The target is a helix-turn-helix domain-containing protein from Lacticaseibacillus.

Target sequence: MMLSLKDVREKRGYTQPELAEKVGVSQSLISQMEQGKKNGSVSTNMKLATFLGVSVEAILHGPKFTQSNNEKQEAKR

Starting antibody Fv, with heavy (HC) and light (LC) chains each numbered sequentially: VH: QVQLVESGGGVVQPGRSLRLSCAASGFTFSSYNMHWVRQTPDRGLEWVAIISKGGSFKFYADSVKGRFTISRDNYKNTLYLQMNSLRAEDTAVYFCARVLSRRDPSTGLAYWGQGTLVTVSS VL: DIQMTQSPSTLSASVGDRVTITCRASQSINNVLAWYQQKPGKAPKLLIYKVSSLHTGVPSRFSGSGSGTEFTLTISGLQPDDFVTYYCLQDYFTSTFGQGTKVEIK

Computed backbone of the complex, before any changes:
């Protein structure tokens, strides 16, 4: 099972503003990434992975919002 | 001085329930993630569960998922572990543990209680 | 799940020896690895976190190193109090302890 960005952030004890400050982005971007509304840049995602102590793949939710996500909706249904 | 004191252990029959408590003092309890870890002579240390400082994130080892519930009361400075449908393999000393720092990608459980023994037997 | 294989299970040594204990992860875990010491009847004690960071109050004869999938704890100049059990802990997604290494006097 893969943890979401929100799960990993909370596991590491960060609030959204605290994580945003560490990475150097807005809290709004962190919130939108957690909601699946935006992806971070390569640089942002690498900083997130570093501060959260996980791989970049563990942060990314790209597969959840691709055609695989549409095919995954078959399992959801 | 950070102190963690577990209580609520005892001898129970399989299938029964038990609730462990961990009283915290000497630090701002609500600022730290907390863990339960258990230990047996033959299996060593086994991580059980984590709860975030605000209580909104909880995660469990596969061996206890669906049977155990971690919770906290930040006004009473107390961590809990509700253990339902107990099995013989749940027999262990249970420790509560606090993370090293309030926020940091850290693997450090820096402060531990002395443990409370749970024995599950007929 | 990430498996942690700790070796050796038992290590015989003399006071003053330099010893190493190894933990191998089934996949890369970045630097989210800690080492613990445990004396009989006591709770574990944090020695090292983030692979190589020495926890406050831990003697400098303890050191950690490694990356990727292989990590070591080194004790340079074993003291009488060091003949106890050691565990590694990974905390990448889930948390997993190694099975432990008992260091015994030769």
């Amino acid at each position: 099972m893969m943890l979401s960005l929100k799960d990993v952030r909370e596991k590491r004890g960060y609030t959204q503003p605290e994580l945003a400050e560490k990475v150097g982005v807005s809290q709004s971007l962190i919130s939108q990434m957690e909601q699946g509304k935006k992806n971070g840049s390569v640089s942002t995602n690498m900083k997130l992975a570093t501060f959260l102590g996980v791989s970049v793949e563990a942060i990314l939710h790209g597969p959840k919002f691709t055609q695989s996500n549409n095919e995954k909706q078959e399992a959801k249904r | 001085q950070v102190q963690l004191v577990e209580s609520g252990g005892g001898v129970v029959q399989p299938g029964r329930s038990l609730r462990l408590s961990c009283a915290a003092s000497g630090f701002t309890f609500s600022s730290y993630n907390m863990h339960w870890v258990r230990q047996t002579p033959d299996r060593g240390l086994e991580w059980v569960a984590i709860i975030s400082k605000g209580g909104s994130f909880k995660f469990y080892a596969d061996s206890v998922k669906g049977r155990f519930t971690i919770s906290r009361d930040n006004y009473k400075n107390t961590l809990y572990l509700q253990m339902n449908s107990l099995r013989a393999e749940d027999t262990a000393v249970y420790f509560c543990a606090r993370v090293l720092s309030r926020r940091d990608p850290s693997t450090g459980l820096a402060y531990w209680g002395q443990g409370t023994l749970v024995t599950v037997s007929s | 799940d990430i498996q942690m294989t700790q070796s050796p299970s038992t290590l015989s040594a003399s006071v003053g020896d330099r010893v190493t204990i190894t933990c191998r992860a089934s996949q890369s875990i970045n630097n989210v690895l800690a080492w613990y010491q445990q004396k009989p009847g006591k709770a574990p004690k944090l020695l090292i976190y983030k692979v190589s960071s020495l926890h406050t109050g831990v003697p400098s004869r303890f050191s950690g190193s490694g990356s990727g999938t292989e990590f070591t704890l080194t004790i340079s100049g074993l003291q009488p109090d060091d003949f106890v059990t050691y565990y590694c802990l990974q905390d990448y997604f889930t948390s997993t302890f190694g099975q432990g290494t008992k260091v015994e006097i030769k």

All structures and binding changes here are computed predictions rather than measurements.

Problem: LC Val32 grazes target Arg12 and Gly53, while LC Phe93 packs against target Leu3, Val8, Val54 and Ala58. How does binding shift, if at all, with LC V32F/F93I?

Solution: Predicted binding shifts sharply upward, and this variant becomes the reference. LC Phe32 rests on target Arg12 and Gly53, while LC Ile93 packs on target Met1 and Leu3 and hydrogen-bonds through its backbone to Lys11. The ring plausibly fills space that valine leaves empty, though either mutation could account for the gain.

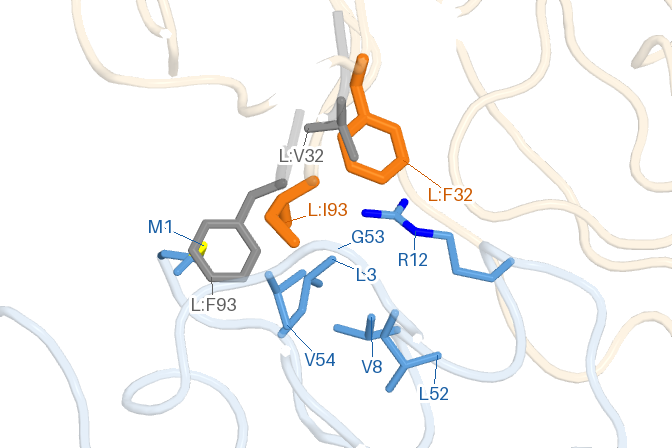
LC V32F/F93I near target Met1, Leu3, Arg12 and Gly53, with old side chains gray, new ones orange and target residues blue. These views use one predicted model apiece and draw its polar contacts as dashes; a bond that most other predictions lack is treated as absent in the text.

Problem: LC Ile93 lies against target Met1 and Leu3. Does LC I93R weaken or strengthen binding?

Solution: It weakens predicted binding, so isoleucine stays. The arginine only brushes the target's first three residues, Lys11 and Ser55. A charged tip is probably a poor replacement for a hydrocarbon on this greasy patch.

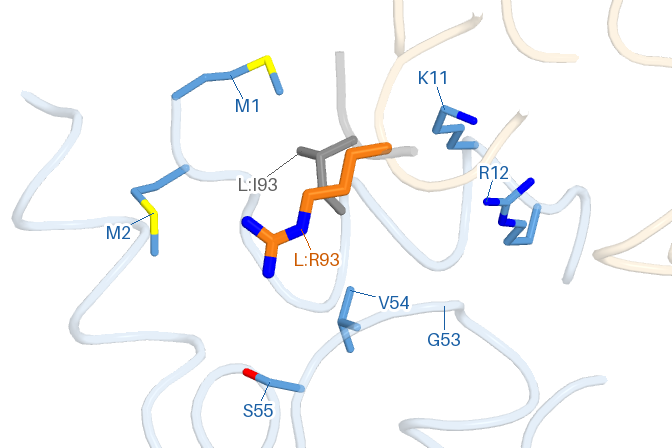
LC I93R with target Met1, Met2, Lys11 and Ser55.

Problem: HC Phe59, in CDR-H2, packs on target Leu3. What does HC F59L do to binding?

Solution: It strengthens predicted binding and joins the reference. The leucine packs on target Met1 instead, and target Lys11 gains contacts with HC Ile50 and the backbone of LC Asp91. A smaller hydrophobic side chain may let the neighboring residues settle more closely.

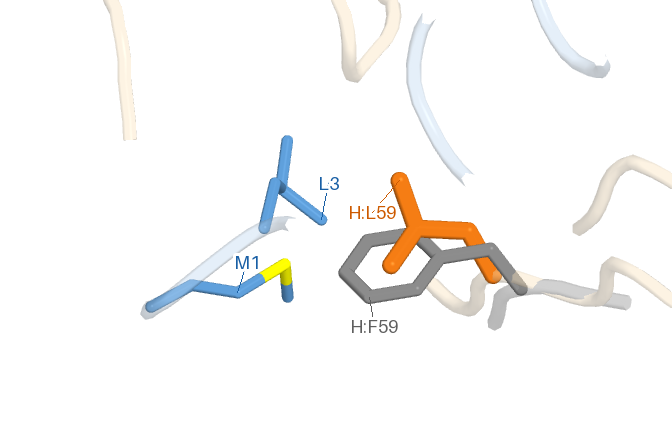
HC F59L beside target Met1 and Leu3.

Problem: HC Ser101, in CDR-H3, makes no steady contact with the target. Is HC S101P an upgrade over the reference?

Solution: Yes, it is a predicted upgrade, and it is carried forward. The proline makes no steady contact either, but HC Pro105 gains packing on target Tyr14 and Phe51, and HC Lys53 forms a salt bridge with target Glu18. HC Arg103 gives up its packing on target Tyr14 and Glu18. Proline restricts the backbone, so it may hold the loop in a more useful shape.

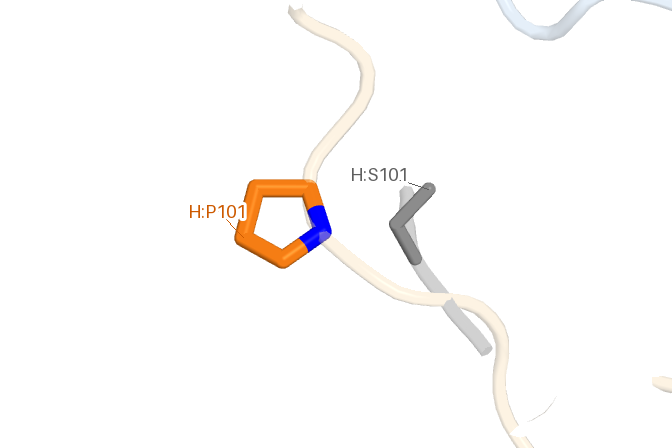
HC S101P, with no target residue close enough to be drawn.

Problem: LC Phe32 covers target Arg12 and Gly53, LC Asp91 forms a salt bridge with target Lys11, and LC Tyr92 packs on target Val54 and bonds through its backbone to Arg12. Judge LC F32Y/D91E/Y92A: does binding drop?

Solution: Yes, predicted binding drops steeply, and the reference stands. LC Tyr32 adds a hydrogen bond to the backbone of target Phe51, but LC Glu91 lacks the salt bridge and LC Ala92 makes only glancing contact. Those losses may outweigh the new bond, although the three effects cannot be separated.

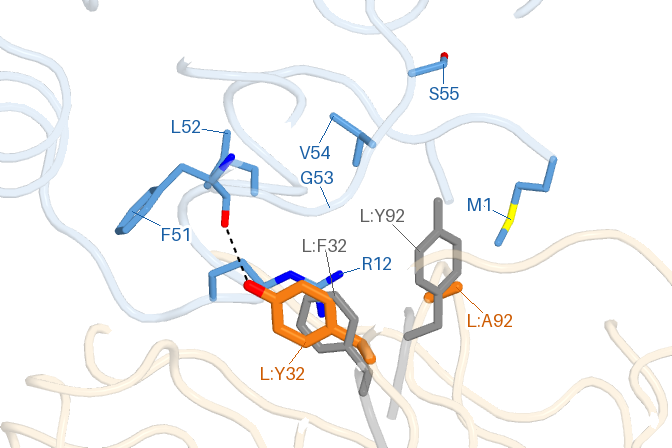
LC F32Y/Y92A among target Arg12, Phe51, Gly53 and Val54.

Problem: HC Phe57 lies across Asp7, Glu10 and Lys11 on a target helix. Does HC F57S reduce affinity?

Solution: Yes, predicted affinity decreases, so phenylalanine remains. The serine hydrogen-bonds to target Asp7 and still touches Glu10, but the packing on Lys11 is gone, as is the salt bridge from HC Lys53 to target Glu18. Even charged residues have hydrocarbon stems, and a broad nonpolar ring probably covers them better.

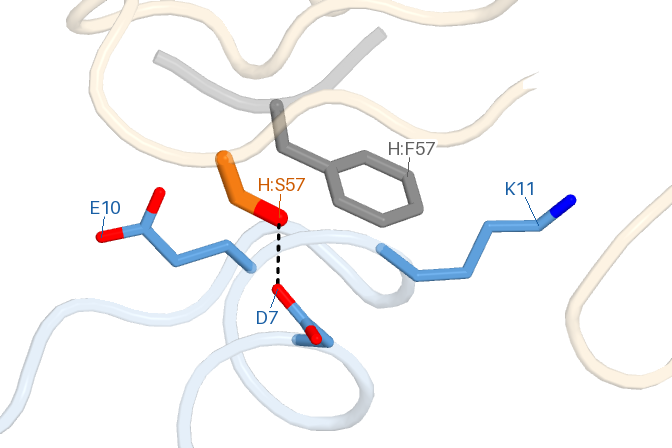
HC F57S against target Asp7, Glu10 and Lys11.

Problem: HC Ser52 hydrogen-bonds to target Glu10, and LC Phe32 rests on target Arg12 and Gly53. Which way, if any, does binding shift with HC S52T/LC F32R?

Solution: It shifts far downward in the prediction, and neither mutation is kept. HC Thr52 touches target Glu10 without the hydrogen bond, while LC Arg32 puts a positive charge beside target Arg12. Both the missing bond and the repulsion could contribute.

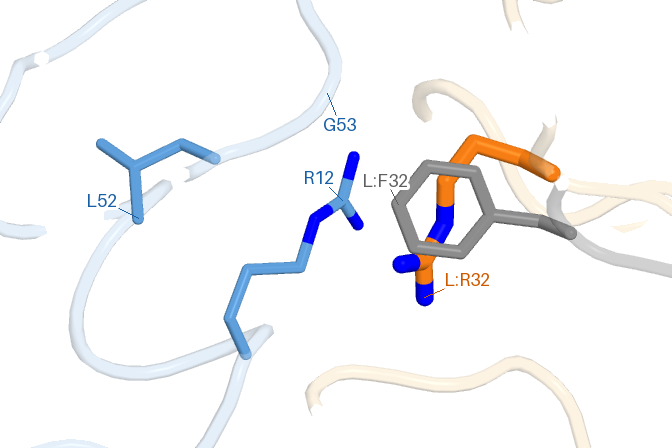
LC F32R next to target Arg12, Leu52 and Gly53.

Problem: In the current reference, which includes HC F59L/S101P, LC Ile93 packs on target Leu3. Does LC I93R weaken or strengthen binding in this setting?

Solution: It greatly weakens predicted binding and is again set aside. The arginine makes a backbone hydrogen bond to target Lys11 but loses the Leu3 packing, and HC Ile50 also comes off target Lys11. A second loss suggests that this spot is unsuited to a positive charge.

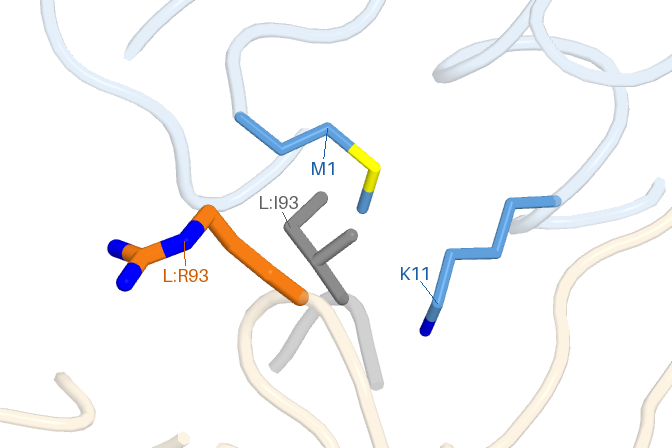
LC I93R near target Met1 and Lys11, with the old binder laid onto the new pose.

Problem: HC Asn33 hydrogen-bonds to the backbone of target Glu10 and Lys11, HC Ser56 bonds to target Glu10, and HC Pro105 packs on target Arg12, Tyr14 and Phe51. What does HC N33A/S56A/P105R do to binding?

Solution: It weakens predicted binding, leaving the reference unchanged. Neither alanine can supply the side-chain hydrogen bonds. HC Arg105 packs on target Phe51 and Leu52 and bonds to the Phe51 backbone, but leaves Arg12 and Tyr14. The new contacts apparently fail to repay the combined losses.

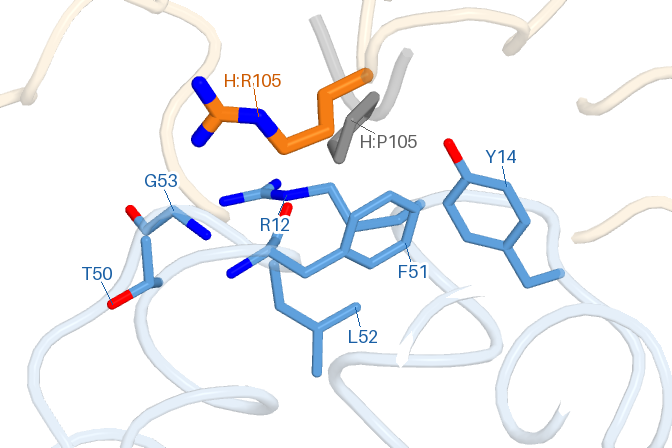
HC P105R with target Arg12, Tyr14, Phe51 and Leu52.

Problem: HC Gly54 has no steady target contact, HC Ser56 hydrogen-bonds to target Glu10, and LC Ile93 touches target Leu3. Is HC G54S/S56N/LC I93Y an upgrade?

Solution: Yes, the prediction improves, and all three mutations enter the reference. HC Ser54 takes over the bond to target Glu10, which HC Asn56 only grazes. LC Tyr93 spreads across target Met1, Leu3, Val8, Arg12 and Val54. That wider coverage is an appealing explanation, but the tyrosine is not tested alone.

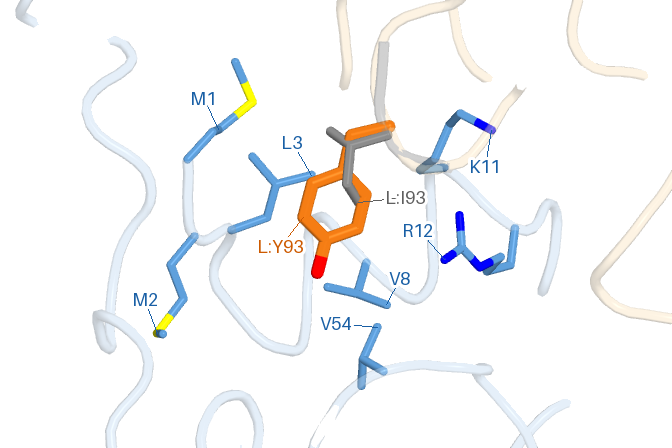
LC I93Y among target Met1, Leu3, Val8, Arg12 and Val54, with the old binder laid onto the new pose.

Problem: HC Asn33 bonds to the backbone of target Glu10 and Lys11, HC Ser52 to the target Glu10 side chain, and the LC Tyr92 backbone to target Arg12. Does binding drop with HC N33M/S52P/LC Y92Q?

Solution: Yes, predicted binding falls a long way, and the variant is discarded. HC Met33 packs on target Lys11 and HC Pro52 skims target Glu10, neither keeping its predecessor's hydrogen bonds. LC Gln92 adds a bond to the backbone of target Gly53, but the pose shifts and HC Lys53 loses target Gly13 and Glu18. Removing two polar anchors together may unseat the heavy chain.

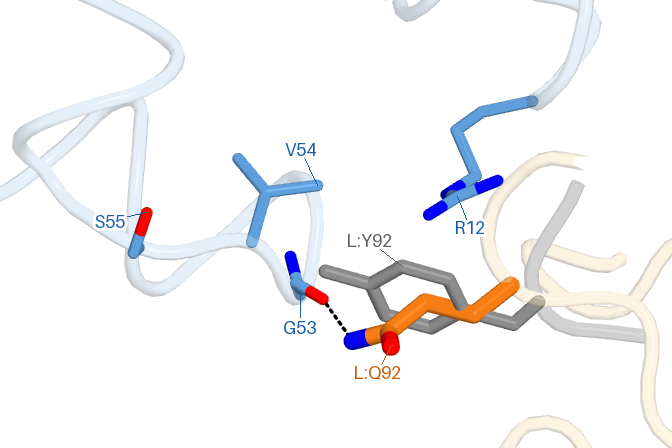
LC Y92Q near target Arg12, Gly53 and Val54.

Problem: HC Phe57 now touches target Leu3 as well as Asp7, Glu10 and Lys11. Does HC F57H reduce affinity?

Solution: Yes, modelled affinity decreases, and phenylalanine stays. Histidine keeps the three helix contacts but misses target Leu3, while LC Tyr93 loses its packing on target Val8 and Arg12. As with serine, a smaller, more polar side chain seems to serve this surface less well.

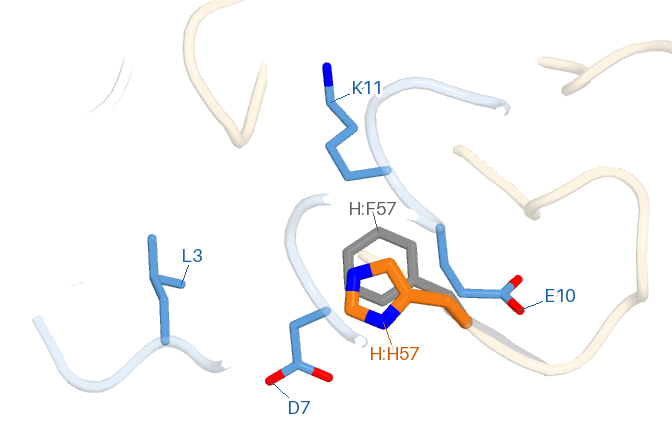
HC F57H with target Leu3, Asp7, Glu10 and Lys11.

Problem: HC Ser52 bonds to target Glu10, HC Lys53 holds the target's Gly13 backbone and Glu18, and LC Tyr93 covers the patch around target Leu3. How does binding shift, if at all, with HC S52T/K53P/LC Y93R?

Solution: Predicted binding shifts sharply downward, so the reference stands. The variant cannot be placed on the target with confidence, leaving no reliable contacts to interpret. Proline cannot replace lysine's salt bridge, and arginine has already fared poorly at LC position 93, but the blame cannot be assigned to one mutation.

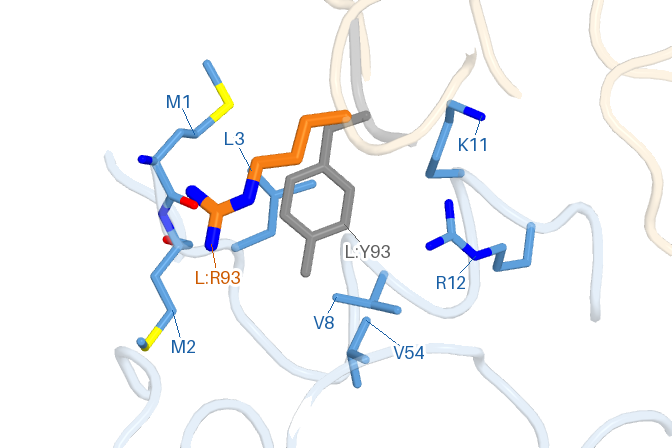
LC Y93R near target Leu3, Val8, Arg12 and Val54, with the variant laid onto the earlier design's pose.

Problem: HC Ile50 packs on target Lys11, and HC Asn56 grazes target Glu10. Does HC I50V/N56I weaken or strengthen binding?

Solution: Neither, as predicted binding is about steady, and the reference is retained. HC Val50 still reaches target Lys11, while HC Ile56 only brushes target Lys6 and Glu10. The likely explanation is that one mutation is conservative and the other peripheral.

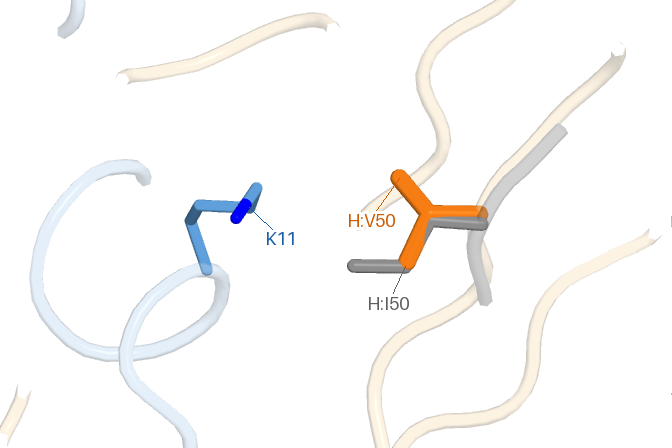
HC I50V beside target Lys11.

Problem: LC Tyr92 hydrogen-bonds through its backbone to target Arg12. What does LC Y92F do to binding?

Solution: Nothing notable happens to predicted binding, and tyrosine stays. Phenylalanine preserves the backbone bond and packs on target Val54, suggesting that the hydroxyl is dispensable.

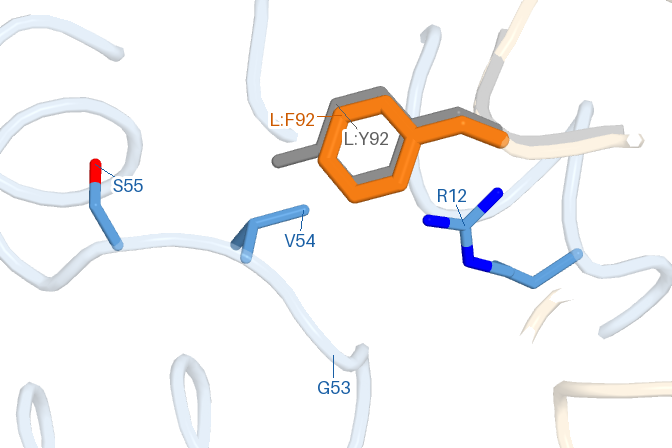
LC Y92F with target Arg12, Gly53, Val54 and Ser55.

The best design carries HC G54S/S56N/F59L/S101P and LC V32F/F93Y. It has a confidently modelled interface and is predicted to bind far better than the starting antibody.

Final sequence: VH: QVQLVESGGGVVQPGRSLRLSCAASGFTFSSYNMHWVRQTPDRGLEWVAIISKSGNFKLYADSVKGRFTISRDNYKNTLYLQMNSLRAEDTAVYFCARVLPRRDPSTGLAYWGQGTLVTVSS VL: DIQMTQSPSTLSASVGDRVTITCRASQSINNFLAWYQQKPGKAPKLLIYKVSSLHTGVPSRFSGSGSGTEFTLTISGLQPDDFVTYYCLQDYYTSTFGQGTKVEIK

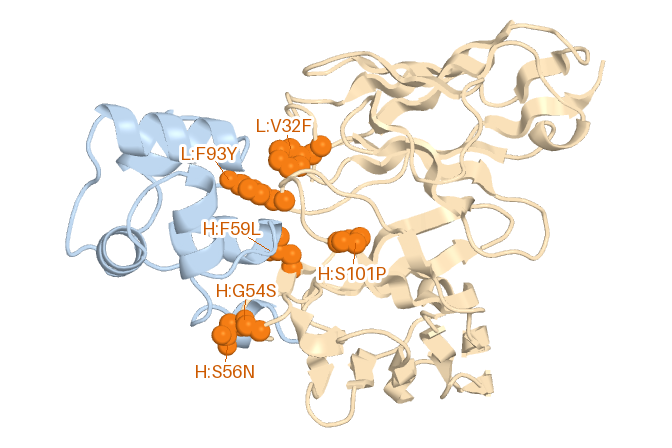
The final complex, with the target pale blue, the binder pale orange and side chains that differ from the start as orange spheres.

The predictions favor a binder that grips target Glu10 through Gly13 with polar groups and surrounds them with nonpolar packing. HC Asn33 bonds to the target backbone, HC Ser52 and Ser54 bond to target Glu10, and salt bridges join LC Asp91 to target Lys11 and HC Lys53 to target Glu18. Most support for these anchors comes from combined mutations, so their individual worth is uncertain.

For packing, the predictions favor phenylalanine at HC 57, leucine at HC 59 and a large uncharged side chain at LC 93, together covering target Met1, Leu3 and the neighboring helix. LC Phe32 suits target Arg12 and Gly53, while HC Pro101 seems to help indirectly, perhaps by seating HC Pro105 on target Tyr14 and Phe51. There is some freedom at HC 50 and 56, and either tyrosine or phenylalanine serves at LC 92.

The predictions disfavor arginine at LC 93, smaller polar residues at HC 57 and, less certainly, a positive charge at LC 32 or the loss of the hydrogen bonds around target Glu10.